# A nanobody against poly(3-hydroxybutyrate) depolymerase

The nanobody covers a largely helical surface on a poly(3-hydroxybutyrate) depolymerase from Rhodocyclales, possibly a single domain of the enzyme. Aromatic and aliphatic side chains lie there alongside charged ones. All structures and outcomes below come from prediction, and no binding has been measured.

Target sequence: MSDIVITRKHTLGLRKARAAAERVAADLQARFDLVYTWSDSNSLVFDRPGVAGQLALARHEVALTVRLGLFYRPFRAALEDEIHAYFDREFAG

Starting nanobody: QVQLVESGGGLVQAGGSLRLSCAASGRIFSILQSAWFRQAPGKEREFVAAVRRGGSTLYADSVKGRFTISRDNAKNTVFLQMNSLKPEDTAVYYCAALIRYDRDGTIVIGLYWGQGTQVTVSS

The two are predicted to dock like this:
Amino acid sequence: MSDIVITRKHTLGLRKARAAAERVAADLQARFDLVYTWSDSNSLVFDRPGVAGQLALARHEVALTVRLGLFYRPFRAALEDEIHAYFDREFAG
Amino acid sequence: QVQLVESGGGLVQAGGSLRLSCAASGRIFSILQSAWFRQAPGKEREFVAAVRRGGSTLYADSVKGRFTISRDNAKNTVFLQMNSLKPEDTAVYYCAALIRYDRDGTIVIGLYWGQGTQVTVSS
């Protein structure tokens, strides 16, 4: 069961959505010291001890799921708020 | 780097009180949320209490009504007031904080832990 689920509608189309997803992923990697990789053409996976996630792209939607280790769960709401800000910046509209 | 330093632990008899402090130092832009965890010998570390920057709080059921978490944003310090202490509260208490800080020009968010302070409640 995911601890954080964020879904956004978008009108970018897949090519621009992939670029936006890469910018979000790069920000998350830099800010949270995690590693991301494309698992296929429309999915990114994130990993570090205590945090795992996936960002999935569709033509009109992006979805992020994150699972938090026990010690991160009390911080779920604060983490979710920070991630929403990145998504609002990249997927607004 | 960011450091968290706990203080205020010690030996106290059952029914007594202690006040723990945790001071954060470093190039901190903001502390998004602070929390206390505890770990008794042979047990897993467990959540005790949390406070967000805006002041809202969350408590484990086992401490609700006896413990109060608070923060002083000006001093980057979080407190845990522990009243009506029981022998089962005996543990190492750890401060943790989700902190936005400057790392060489990049704003980074990290979860930081203190070294822990021992609280021992004698019966």

Residues are numbered sequentially along each chain, not by an antibody scheme. Each round mutates the best design so far, called the reference.

## 1. L98Q and L111F

Once L98Q and L111F are in CDR3, predicted affinity is much lower. In the reference, Leu98 rests on target Phe75, Ala78 and Leu79, and Leu111 on target Tyr72 and Phe75. The mutant cannot be placed reliably. Added polarity, added bulk or both may disrupt this hydrophobic patch.

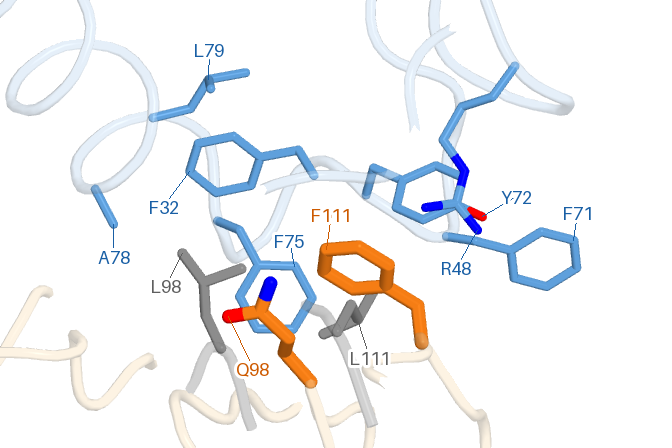
L98Q and L111F near target Tyr72, Phe75 and Leu79, with old side chains gray, new ones orange and target residues blue. Dashes in these pictures mark polar contacts in a single prediction; only those that persist from model to model count as bonds in the text.

## 2. F29S and I109L

F29S with I109L makes little difference to predicted engagement, so the reference stays. CDR1 position 29 has no persistent contact either way. In CDR3, Leu109 keeps the isoleucine's backbone hydrogen bond to target Arg31 and its packing against target Phe32, losing only the contact with Glu82.

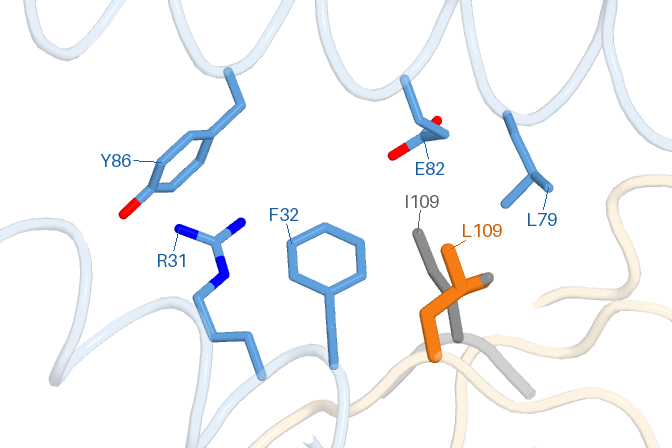
I109L beside target Arg31, Phe32 and Glu82.

## 3. L32F and L111I

The modeled complex suggests that L32F and L111I leave binding about the same, and neither is kept. In CDR1, Leu32 touches target Glu82, whereas its replacement finds no lasting partner. The nanobody also docks differently, with Ile111 against target Pro49, Phe71 and Tyr72, so the tie need not mean that the original site accepts these residues.

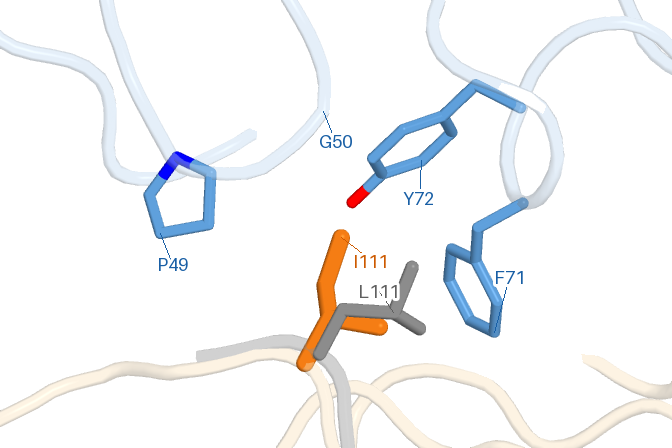
L111I near target Pro49, Phe71 and Tyr72, with the old binder superimposed on the new pose.

## 4. V108K

Swap in V108K and the nanobody becomes a stronger predicted binder, and the new reference. Val108 in CDR3 merely leans on target Arg31. Lysine forms a salt bridge with target Asp33 and a hydrogen bond to the backbone of target Ala30, while the nanobody's Ile107 now packs against Arg31. The long, positive side chain probably helps by reaching polar partners that valine cannot use.

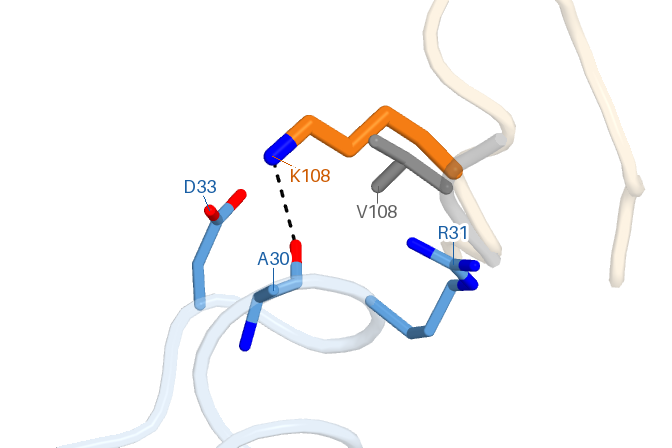
V108K with target Ala30, Arg31 and Asp33.

## 5. I107L and I109K

I107L with I109K greatly destabilizes the predicted complex. Both isoleucines hydrogen-bond through their backbones to target Arg31, and Ile109 also lies against target Phe32. These contacts vanish as the nanobody shifts, and Arg52 in CDR2 loses a salt bridge to target Asp81. Lys109 pairs with target Glu82, apparently too little compensation for unseating the loop.

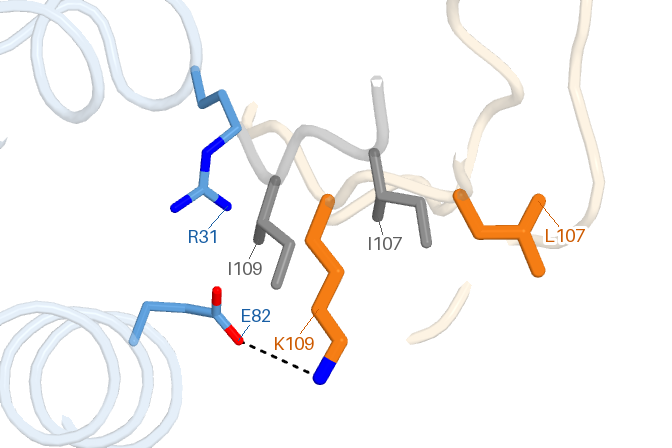
I107L and I109K near target Arg31 and Glu82, with the old binder overlaid on the new pose.

## 6. R52E

With R52E in place, expected affinity is lower. Arg52 lies against target Ala77 and pairs with Asp81, whereas glutamate only grazes Ala77. Framework Phe37 also loses contact with target Pro74 and Phe75. Losing the charge pair plausibly contributes in this reference.

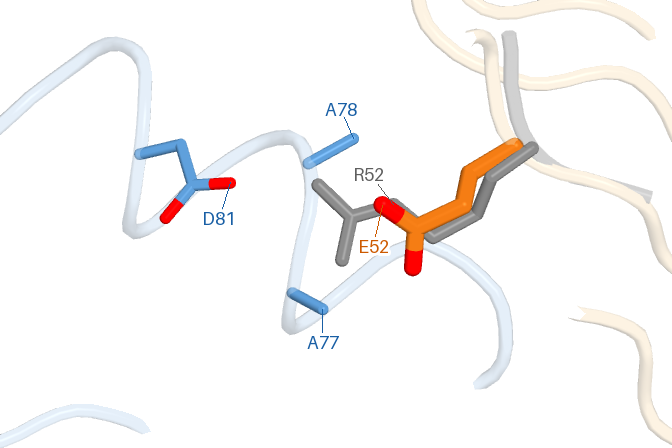
R52E near target Ala77, Ala78 and Asp81.

## 7. A35I and K108E

The predicted outcome of A35I and K108E is a large loss of engagement, with no dependable binding arrangement. Ala35 in CDR1 sits against target Phe75, where isoleucine may not fit. Glu108 puts a negative charge where lysine pairs with target Asp33. Either could be responsible.

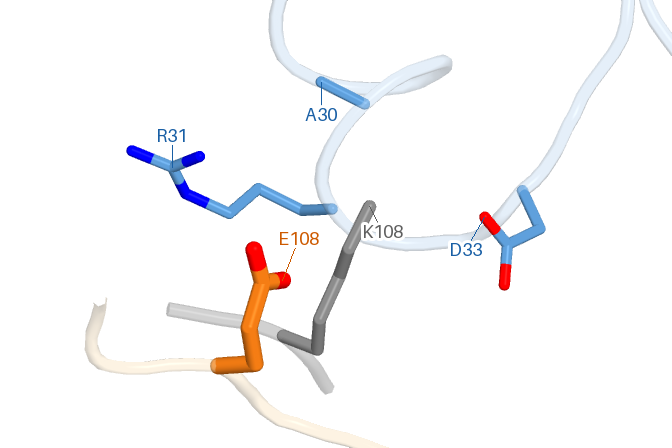
K108E near target Ala30, Arg31 and Asp33, with the variant laid onto the earlier pose.

## 8. D102L

Modeling suggests that D102L leaves binding essentially unchanged, and it is not retained. Neither residue at this CDR3 position touches the target consistently, so the added hydrophobic surface has no evident partner. Ile107 loses its packing against target Arg31 at no apparent cost.

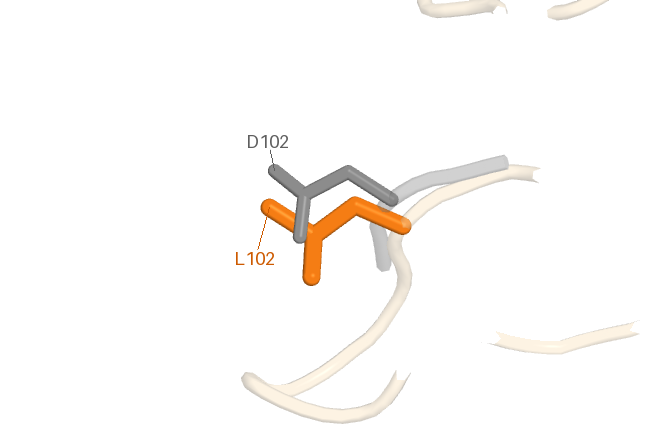
D102L, with no target residue close enough to draw.

## 9. L111Y

Introduce L111Y and the nanobody is predicted to bind far more weakly. Leucine nestles against target Tyr72 and Phe75, but the tyrosine variant has no reliable placement. A rigid aromatic ring is probably too large here, which would also fit the phenylalanine in round 1.

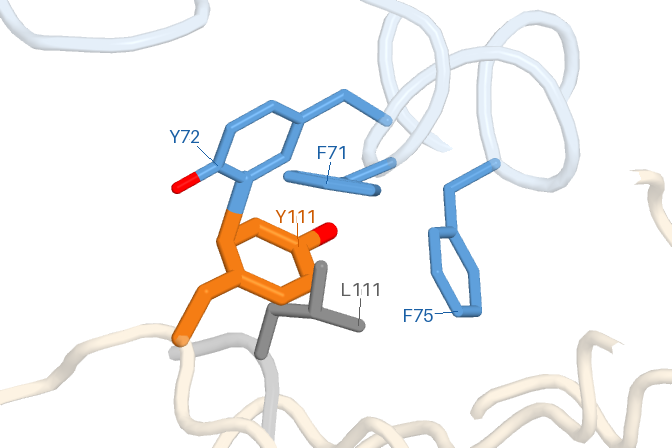
L111Y among target Phe71, Tyr72 and Phe75.

## 10. L98S and L111M

L98S with L111M destabilizes the modeled complex. Both leucines originally contact target Phe75. In the displaced mutant, Ser98 meets target Phe71, and Met111 meets Pro49, Phe71 and Tyr72. Framework residues pick up target Leu70, but CDR1 loses contacts with Pro74, Phe75 and Glu82. The leucine pair seems to help position the nanobody.

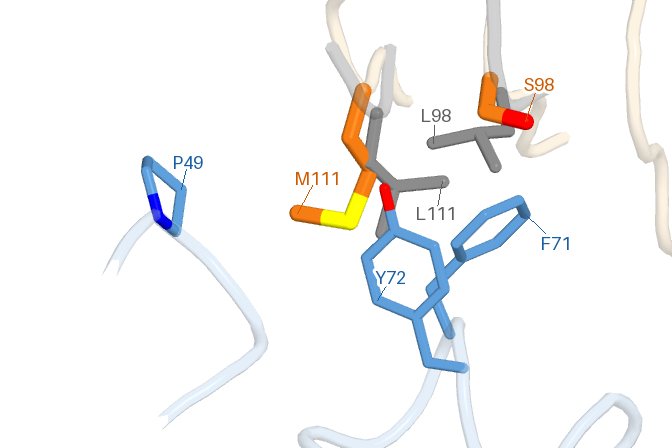
L98S and L111M near target Pro49, Phe71 and Tyr72, with the old binder superimposed on the new pose.

## 11. I107V

Once I107V is made, predicted affinity is about the same, and the reference stands. Valine preserves both the backbone hydrogen bond and the packing with target Arg31, so isoleucine's extra carbon appears dispensable.

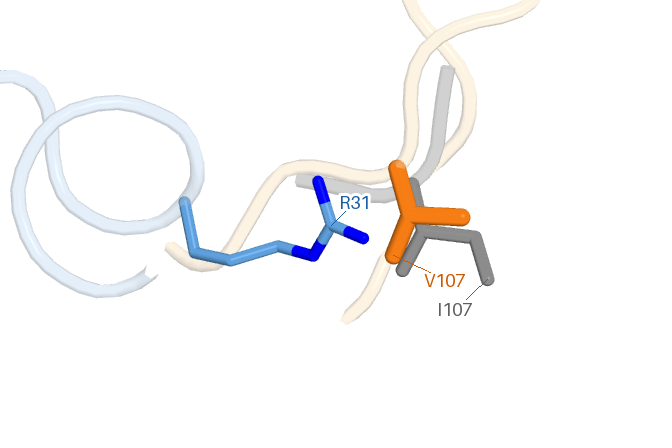
I107V beside target Arg31.

## 12. A35E and L111I

A35E and L111I bring a large loss in computed engagement. Ile111 retains leucine's partners, target Tyr72 and Phe75. Glu35 presses against target Pro74 as well as Phe75, while the nanobody's Phe37, Phe47 and Arg52 lose contacts. A charge on this nonpolar patch is the likelier cause, although it is not tested alone.

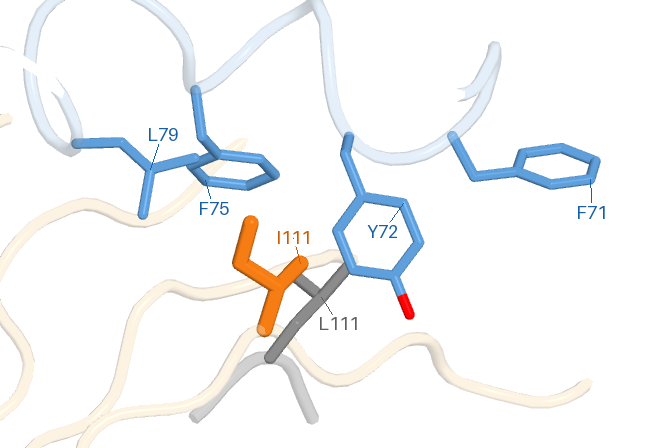
L111I near target Phe71, Tyr72, Phe75 and Leu79.

## 13. S30I and Q33A

The model suggests that S30I and Q33A, both in CDR1, tighten binding, and this design becomes the reference. The nanobody's position 30 makes no stable contact before or after. Ala33 gives up glutamine's hydrogen bond to the backbone of target Pro74 but still touches Phe75. Leu111 gains target Phe71, while Phe37 loses Phe75. The contacts do not clearly explain the gain, and neither mutation can be credited alone.

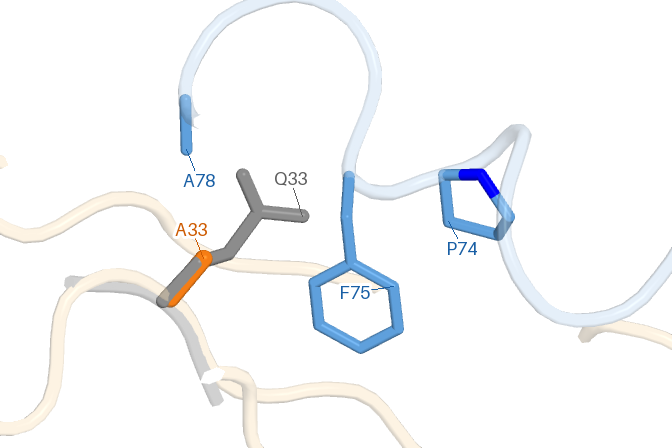
Q33A beside target Pro74, Phe75 and Ala78.

## 14. L32P

Substitute L32P and the result is a weaker predicted binder. The nanobody's Leu32 packs against target Glu82, whereas proline only brushes Ala78 and Glu82. Its shorter reach or its constraint on the CDR1 backbone may be responsible.

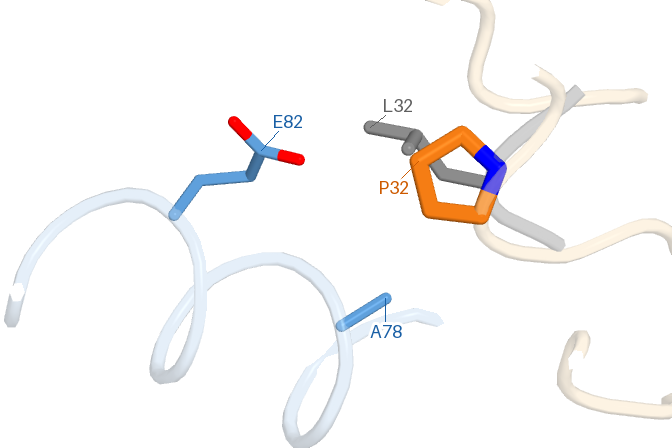
L32P near target Ala78 and Glu82.

## 15. F29L

F29L leaves the predicted complex about as stable and is not adopted. As in round 2, position 29 makes no sustained contact with the target. Leu111 loses target Phe71 without evident penalty.

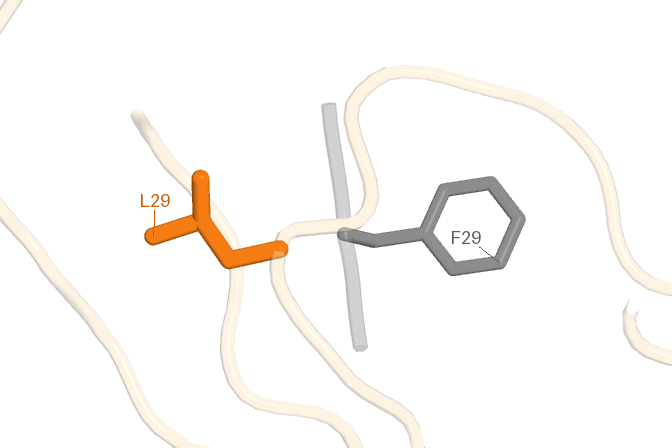
F29L, with no target residue near enough to show.

## 16. R52E and I107V

With R52E and I107V together, expected affinity is about unchanged, so the reference stays. Val107 keeps isoleucine's packing against target Arg31. Glu52 loses target Ala77 and sits near the like charge of Asp81. Arg52 has no steady salt bridge in this reference, which may explain why replacing it costs less than in round 6.

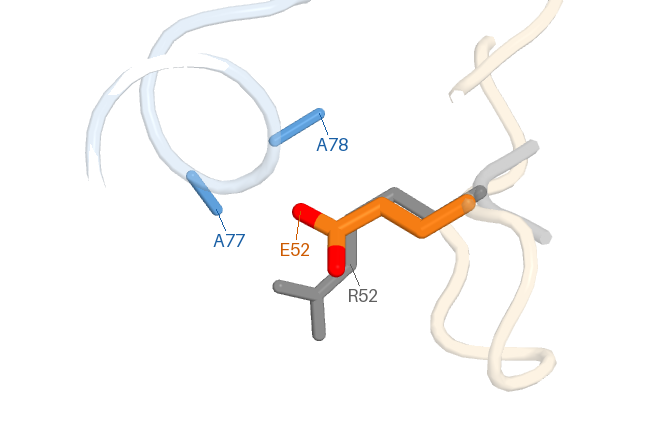
R52E near target Ala77 and Ala78.

## What the target wants from a binder

The best design comes from round 13 and carries S30I, Q33A and V108K. It is predicted to bind far better than the starting nanobody, with moderate confidence in the modeled interface.

Final nanobody: QVQLVESGGGLVQAGGSLRLSCAASGRIFIILASAWFRQAPGKEREFVAAVRRGGSTLYADSVKGRFTISRDNAKNTVFLQMNSLKPEDTAVYYCAALIRYDRDGTIKIGLYWGQGTQVTVSS

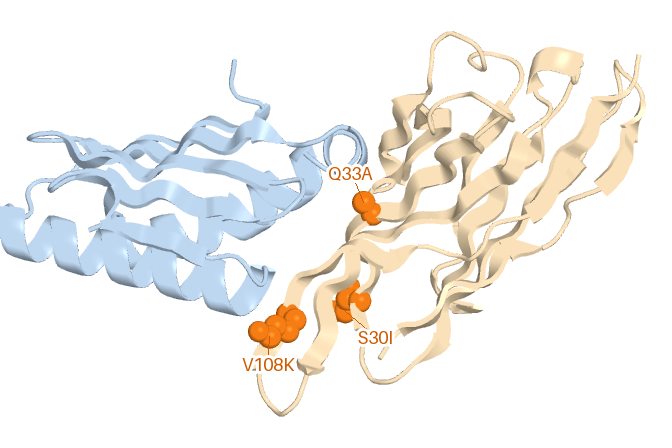
The final complex, with the target pale blue, the nanobody pale orange and side chains that differ from the start as orange spheres.

The predictions favor close nonpolar packing over target Phe71, Tyr72, Pro74, Phe75 and Leu79. The nanobody supplies it through leucines at 98 and 111, alanines at 33 and 35, and framework Phe37, Phe47 and Trp113. Nearby, they favor an aliphatic residue at 109 against target Phe32, with its backbone bonded to Arg31, and isoleucine or valine at 107.

Positive side chains suit the target's acidic residues. Lys108, the only gain isolated to one mutation, joins Arg103 at target Asp33, while Arg100 pairs with target Glu82. The value of Arg52 depends on context, and nanobody positions 29 and 102 appear tolerant.

The predictions argue against tyrosine at nanobody position 111 and proline at 32. With less certainty, because these mutations come in pairs, they also disfavor phenylalanine at 111, polar residues at 98, bulk or charge at 35, glutamate at 108 and lysine at 109.